# Mutations in a minibinder against a DUF4258 domain-containing protein

The target was a DUF4258 domain-containing protein from Lachnospiraceae, and the sequence used may represent a single domain.

Target sequence: MVNVTKHAYKRMKERCGYSKSTCQRMAEKAFAEGVSHADVSGRLDKYFYQLYCYDYSANNLRIYGEFVYVFSDHNLVTVMLLPNDLKNSVKKTMNIKRKVST

Starting minibinder, 64 residues: MTEAEYDAKFFAIYKIVFYPNYSDEQFREATAILATIDESKLSPEFRRIYRKQRRQLEARAARQ

In silico complex, binder last:
């Protein structure tokens, strides 16, 4: 379902220490379960807007765990560390997302 | 028009066009907002955003 590019594997290994099988599994989880554009408001919405403005090809963002997964459609392009000052906002959003889906 | 006013317009358009199932009324609203922006007066950074949003709206119009 999700395609992890060679560049994305390199970034995940460098930044997360993940094995190849772990990279694929985490990318799939992030795509399916991560905080997306539809889930965000306030500071997270501004953060996503800033990424949208910065990267012409970034059109599908997911926050899962401590990382921001940057997708182009179903292709994982890169991974970035979630800024520390946004971690509580992400936890709150994920709790709401789980509650609404159940 | 100030930088803050331009940024507010771009953000309003973003909130419409980034989510895939926006309505025809929202499309018309986003198009109207973009029409208030004079591309020739924009900084290079704002011009890139303007062109990105214009292409998104044009792609939507082509699907109609």
């Amino acid at each position: 379902m999700v395609n992890v590019t060679k560049h994305a594997y390199k970034r995940m290994k460098e930044r997360c220490g993940y094995s190849k099988s772990t990279c694929q599994r985490m990318a799939e989880k992030a795509f399916a379960e991560g905080v997306s554009h539809a889930d965000v408001s306030g500071r997270l919405d501004k953060y996503f807007y800033q990424l949208y403005c910065y990267d012409y090809s970034a059109n599908n963002l997911r926050i899962y765990g401590e990382f921001v997964y940057v997708f182009s459609d179903h292709n994982l392009v890169t991974v970035m560390l979630l800024p520390n000052d946004l971690k509580n906002s992400v936890k709150k959003t994920m709790n709401i997302k789980r509650k609404v889906s159940t | 028009m100030t930088e803050a006013e331009y940024d507010a317009k771009f953000f309003a358009i973003y909130k419409i066009v980034f989510y895939p199932n926006y309505s025809d009324e929202q499309f018309r609203e986003a198009t109207a907002i973009l029409a208030t922006i004079d591309e020739s007066k924009l900084s290079p950074e704002f011009r890139r955003i303007y062109r990105k949003q214009r292409r998104q709206l044009e792609a939507r119009a082509a699907r109609q």

The target site was largely helical, with aromatic surface at Tyr49 and Tyr52, a charged pair at Asp45 and Lys46, and further contacts at His37, Ala38, Cys53 and Asn59. The binder met it through helix 1, the following loop and helix 3. All structures and effects on binding were computed, and none was measured. Each variant carried one binder mutation and was compared with the working design, the best design up to that point.

(1) The mutation p.Asp7Trp replaced a helix 1 aspartate that hydrogen-bonded to target Tyr49. It was predicted to diminish binding and was discarded. The variant could not be placed reliably on the target, so its contacts were unknown. Exchanging a small hydrogen-bond acceptor for a bulky indole may have broken the link to Tyr49.

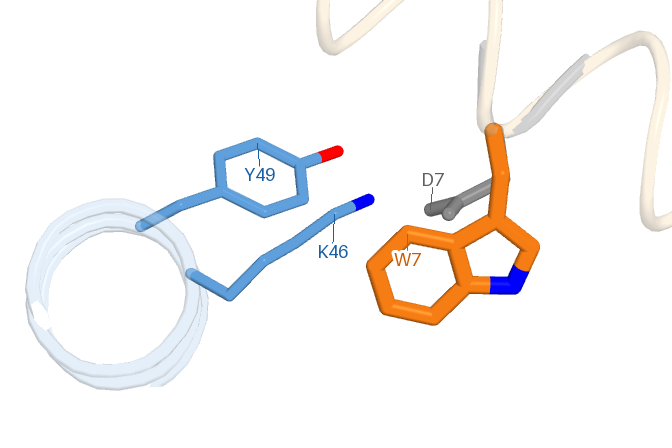
The p.Asp7Trp variant is overlaid on the earlier pose, with the old side chain gray, the new one orange, and target Lys46 and Tyr49 blue. The close-ups each come from a single predicted structure, whose polar contacts are dashed; a bond that most other predictions lack is treated as absent in the text.

(2) In p.Phe18Ile, a branched aliphatic side chain replaced a helix 1 ring that rested against target His37, Tyr52 and Asn59. This was predicted to boost binding greatly, and the variant became the working design. Ile18 kept the same partners. Binder Tyr14 gained a hydrogen bond to target His37, and binder Lys52 gained bonds to the target backbone at Tyr56 and Ala58, although binder Phe11 lost its packing against target Lys46. The smaller side chain may have let both helices settle more favorably.

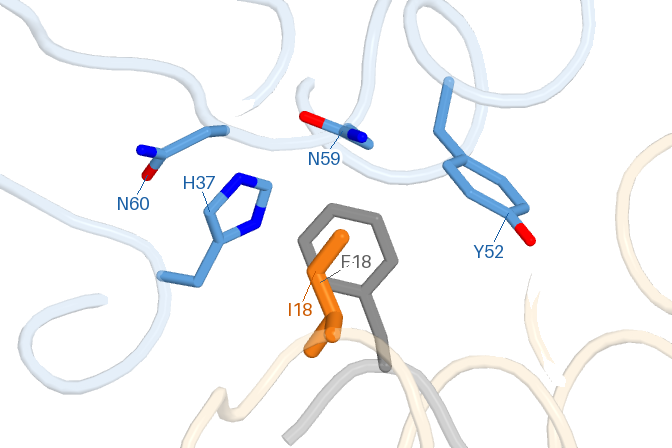
The p.Phe18Ile mutation is shown with target His37, Tyr52, Asn59 and Asn60.

(3) The neighboring binder valine, which only grazed target Tyr52, was enlarged by p.Val17Ile. Predicted binding was essentially unchanged, and valine was retained. Ile17 remained just as peripheral, suggesting that its extra carbon found little to cover. Binder Arg55 lost its packing against target Tyr56 without evident net cost.

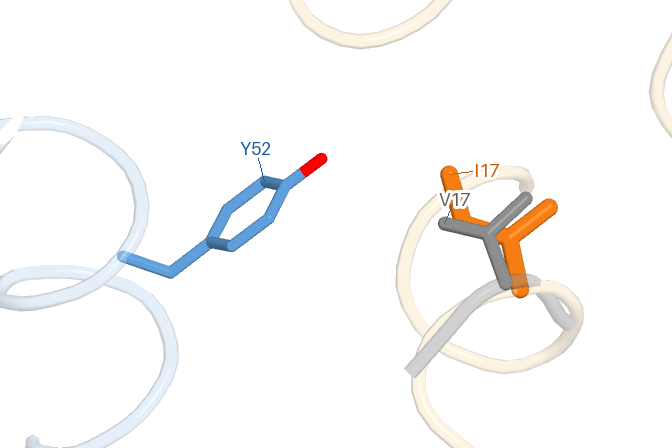
The p.Val17Ile mutation is shown beside target Tyr52.

(4) The mutation p.Phe10Pro altered a helix 1 residue in marginal contact with target Tyr49. Binding was predicted to diminish, so phenylalanine stayed. Pro10 was similarly marginal, while target Tyr49 lost its hydrogen bond to binder Asp7 and gained one to the backbone of binder Phe11. Proline lacks the amide hydrogen that helices depend on and may have distorted this turn.

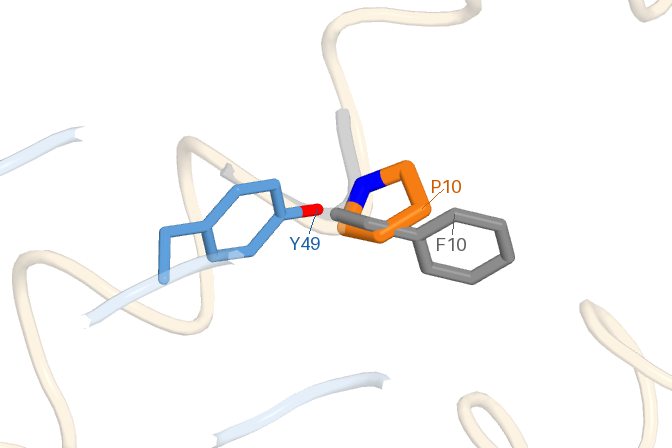
Target Tyr49 is drawn next to p.Phe10Pro.

(5) On helix 3, p.Ile49Phe replaced a binder isoleucine that packed against target Cys53. The mutation was predicted to diminish binding sharply and was not kept. Phe49 still lay against Cys53, so the contacts did not explain the loss. A larger, rigid ring may have fitted this spot less well.

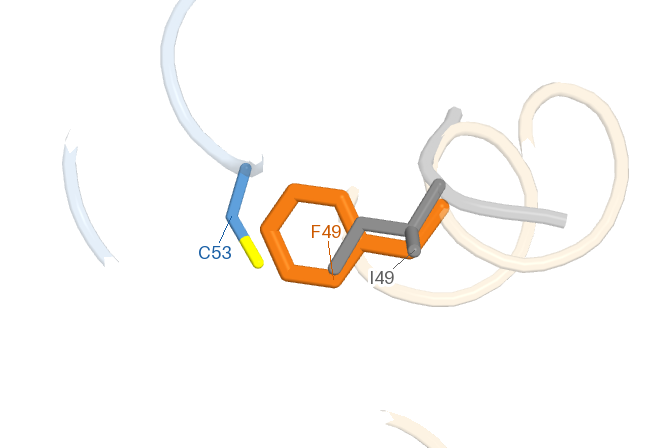
The p.Ile49Phe mutation is shown with target Cys53.

(6) With p.Asp7Phe, a phenyl ring took the place of the binder carboxylate that hydrogen-bonded to target Tyr49. Predicted binding diminished greatly, and Asp7 was retained. Phe7 packed against Tyr49, and the backbones of binder residues 7 and 11 formed hydrogen bonds to it. However, target Tyr56 lost both its backbone bond to binder Lys52 and its packing with binder Arg55. The new aromatic contact apparently could not compensate for the missing carboxylate and the changes at helix 3.

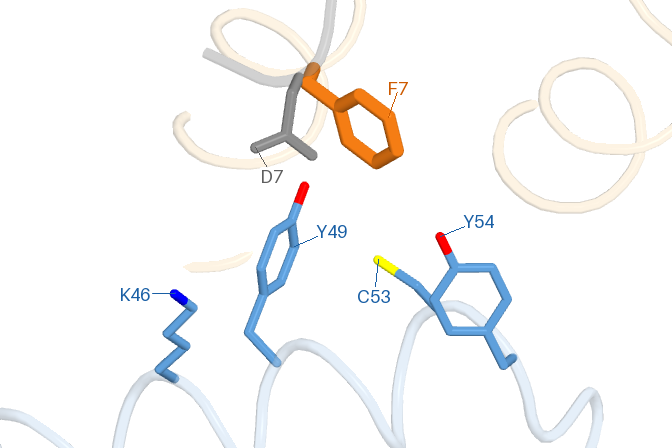
Target Lys46, Tyr49, Cys53 and Tyr54 are drawn around p.Asp7Phe.

(7) The mutation p.Phe11Met exchanged a helix 1 ring lying against target Tyr49 for a flexible thioether. It was predicted to diminish binding and was dropped. Met11 kept the same partner, leaving no lost contact to account for the result. A flat ring plausibly offered the tyrosine a broader surface and gave up less freedom on binding.

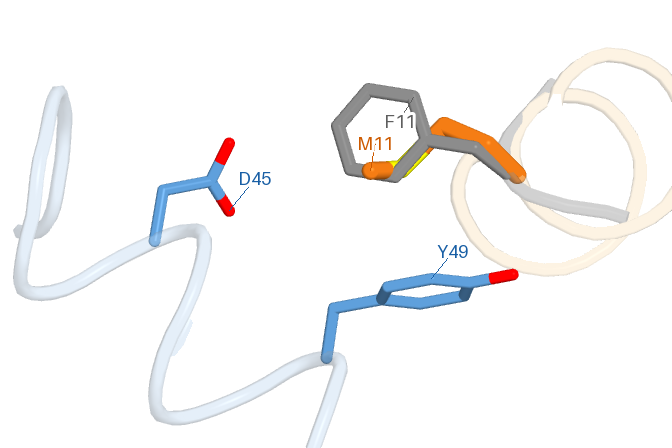
The p.Phe11Met mutation is shown with target Asp45 and Tyr49.

(8) A helix 3 arginine that only brushed target Cys53 and Tyr54 was replaced in p.Arg48Met. This mutation was predicted to boost binding and joined Ile18 in the working design. Met48 packed against Tyr56 in a target loop, and the backbone of binder Phe11 gained a hydrogen bond to target Tyr49. A flexible nonpolar chain probably made better use of the Tyr56 ring than the loosely engaged arginine had.

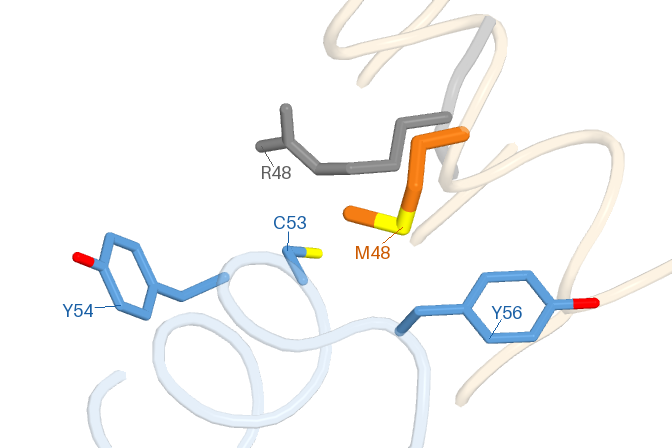
Target Cys53, Tyr54 and Tyr56 are drawn with p.Arg48Met.

(9) The mutation p.Lys15Glu reversed the charge of a helix 1 lysine that lay against target Asp45 and formed a salt bridge with it. Binding was predicted to diminish steeply, and the lysine stayed. No dependable model of the complex emerged. The likely cause was that an attraction had become a repulsion between two carboxylates.

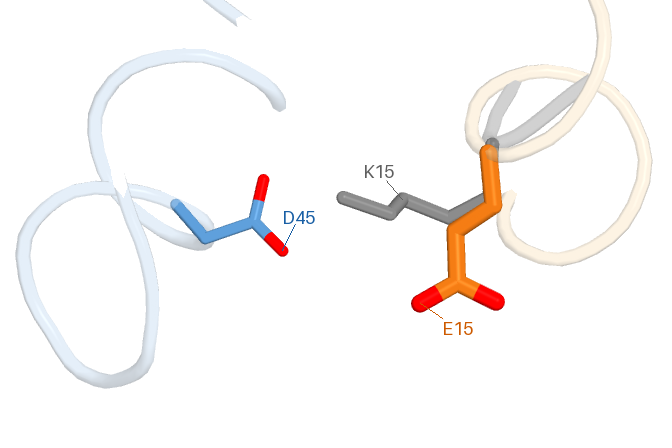
The p.Lys15Glu variant is overlaid on the earlier pose beside target Asp45.

(10) In p.Phe11Ala, the binder gave up a ring that, in this working design, contacted target Lys46 and Tyr49 while its backbone hydrogen-bonded to Tyr49. The truncation was predicted to diminish binding and was not adopted. Ala11 kept only the backbone bond. Binder Asp7 also lost its bond to target Tyr49, and binder Lys15 no longer packed against target Asp45, suggesting that the ring both covered the target and supported neighboring contacts.

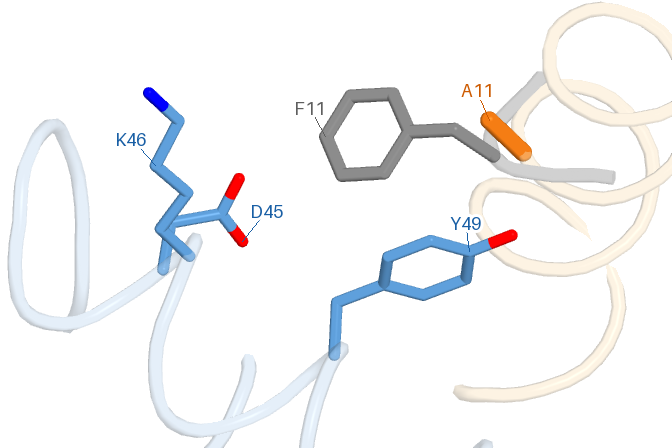
The p.Phe11Ala mutation is shown with target Asp45, Lys46 and Tyr49.

(11) The same binder phenylalanine, set against target Lys46 and Tyr49, was changed by p.Phe11Trp. This was predicted to boost binding, and Trp11 was carried forward with Ile18 and Met48. Tryptophan preserved the packing and the backbone bond to Tyr49 and also reached target Asp45. Target His37 lost its packing with binder Tyr14 and its backbone bond to binder Tyr19. The indole's wider coverage seemingly outweighed those losses, a preference for broad aromatic surface that also fitted the methionine and alanine results.

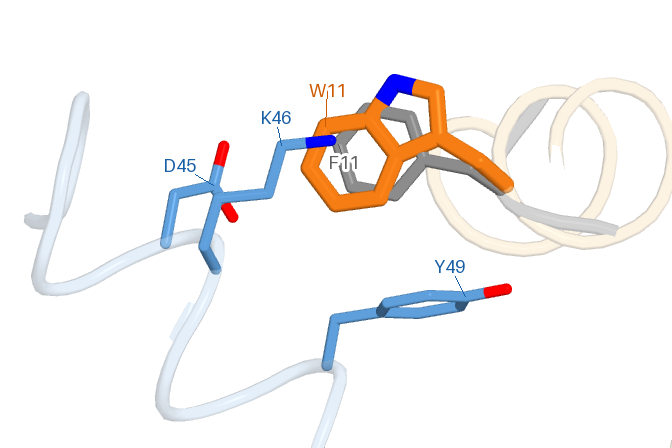
Target Asp45, Lys46 and Tyr49 are drawn around p.Phe11Trp.

(12) The mutation p.Phe10Val shortened a binder side chain that made only glancing contact with target Tyr49. It was predicted to diminish binding severely and was discarded. The variant's position on the target was uncertain, so contacts offered no explanation. Valine's low helix propensity, or lost packing within the binder, may have contributed.

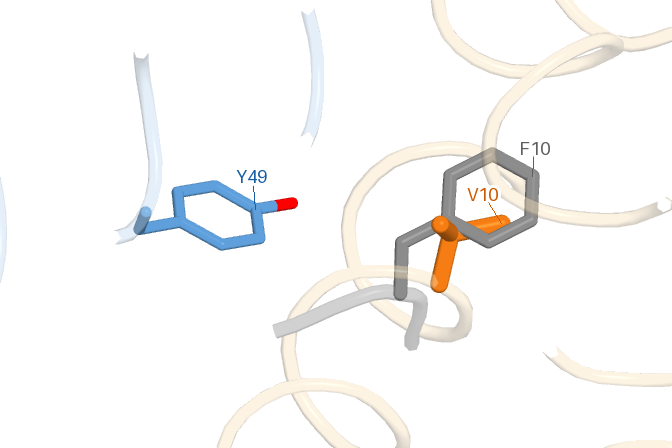
The p.Phe10Val variant is overlaid on the earlier pose beside target Tyr49.

(13) In p.Asp7Leu, the binder aspartate hydrogen-bonded to target Tyr49 gave way to a nonpolar residue of similar shape. Predicted binding diminished greatly, leaving the working design unchanged. Leu7 scarcely reached Tyr49, and the binder shifted on the target. Together with the tryptophan and phenylalanine variants, this suggested that the position favored a polar hydrogen-bonding group over hydrophobic bulk.

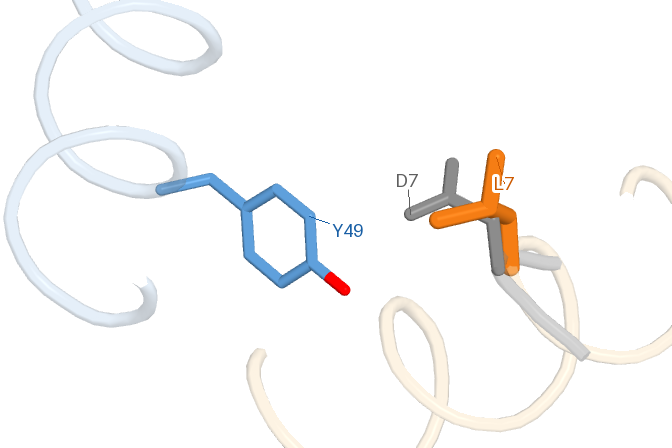
The p.Asp7Leu mutation is shown with target Tyr49.

(14) The mutation p.Phe10Trp enlarged the binder ring that skimmed target Tyr49. Binding was predicted to diminish sharply, and the variant was set aside. Its bound arrangement could not be established. Aromatic character alone was evidently insufficient here, perhaps because the indole exceeded the available space.

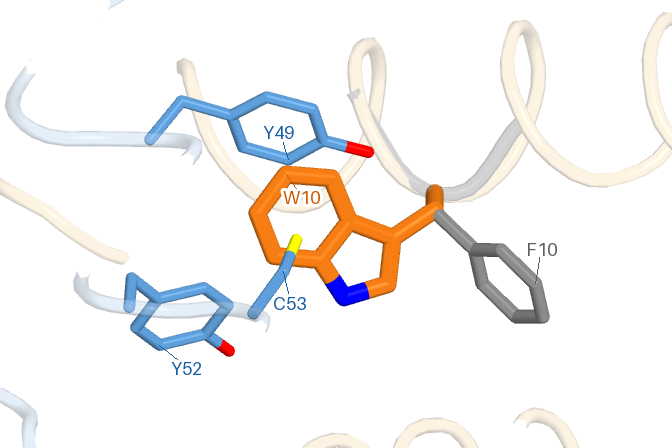
The p.Phe10Trp variant is overlaid on the earlier pose with target Tyr49, Tyr52 and Cys53.

(15) With p.Phe10Gln, a polar amide replaced that same ring at the fringe of target Tyr49. The mutation was predicted to diminish binding, and Phe10 remained. Gln10 touched Tyr49 just as lightly, so the interface did not explain the difference. Since glutamine suits helices, yet fell short as proline, valine and tryptophan had, phenylalanine may have mattered through its fit within the binder.

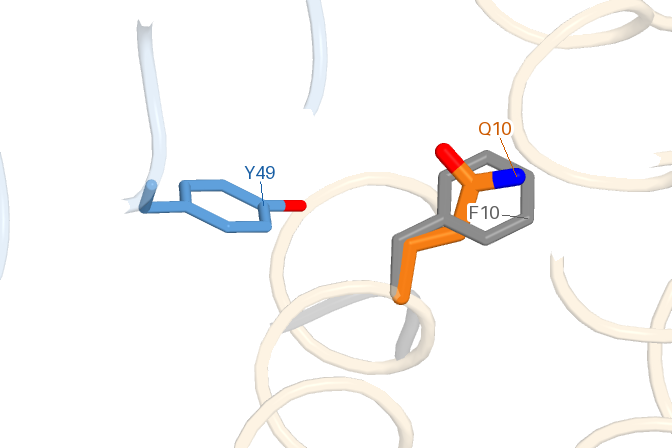
Target Tyr49 is drawn next to p.Phe10Gln.

(16) The mutation p.Lys52Leu replaced a helix 3 lysine that packed against target Tyr52 and Tyr56 and hydrogen-bonded to the target backbone at Tyr52, Asp55 and Ala58. It was predicted to diminish binding greatly and was not kept. Leu52 retained the packing but made none of those bonds. Binder Asp7 also lost its bond to target Tyr49, and binder Gln56 its packing against target Tyr52. Lysine probably served two roles, laying its hydrocarbon stem against the rings and offering its ammonium group to backbone carbonyls, and leucine could fill only the first.

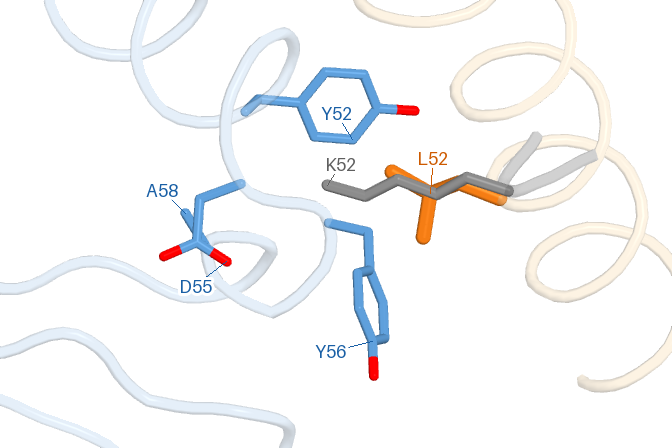
The p.Lys52Leu mutation is shown with target Tyr52, Asp55, Tyr56 and Ala58.

The best design overall was p.Phe11Trp + p.Phe18Ile + p.Arg48Met. Together these mutations were predicted to boost binding greatly over the starting design, and the interface was modelled with confidence.

Final sequence: MTEAEYDAKFWAIYKIVIYPNYSDEQFREATAILATIDESKLSPEFRMIYRKQRRQLEARAARQ

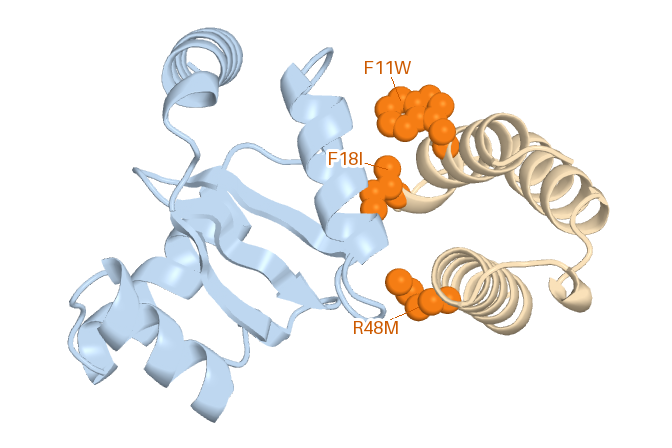
The final complex is shown with the target pale blue, the binder pale orange, and binder side chains Trp11, Ile18 and Met48 as orange spheres.

The predictions favored a binder that covered target Tyr49, Tyr52 and Tyr56 while keeping specific polar links. On helix 1, they favored aspartate at position 7 to bond with target Tyr49, a broad aromatic at 11 to span target Asp45, Lys46 and Tyr49, a positive charge at 15 facing target Asp45, and a compact hydrophobe at 18 against target His37, Tyr52 and Asn59. On helix 3, they favored methionine at 48 beside target Asp55 and Tyr56, isoleucine at 49 against target Cys53, and lysine at 52 to reach the target backbone. Binder Tyr14, Tyr19, Gln53, Arg55 and Gln56 completed the interface but were not varied. The binder changes to avoid, according to the predictions, were hydrophobic residues at 7, smaller nonaromatic ones at 11, a negative charge at 15, phenylalanine at 18 or 49, loss of the amine at 52, and replacement of Phe10, despite its slight contact with the target.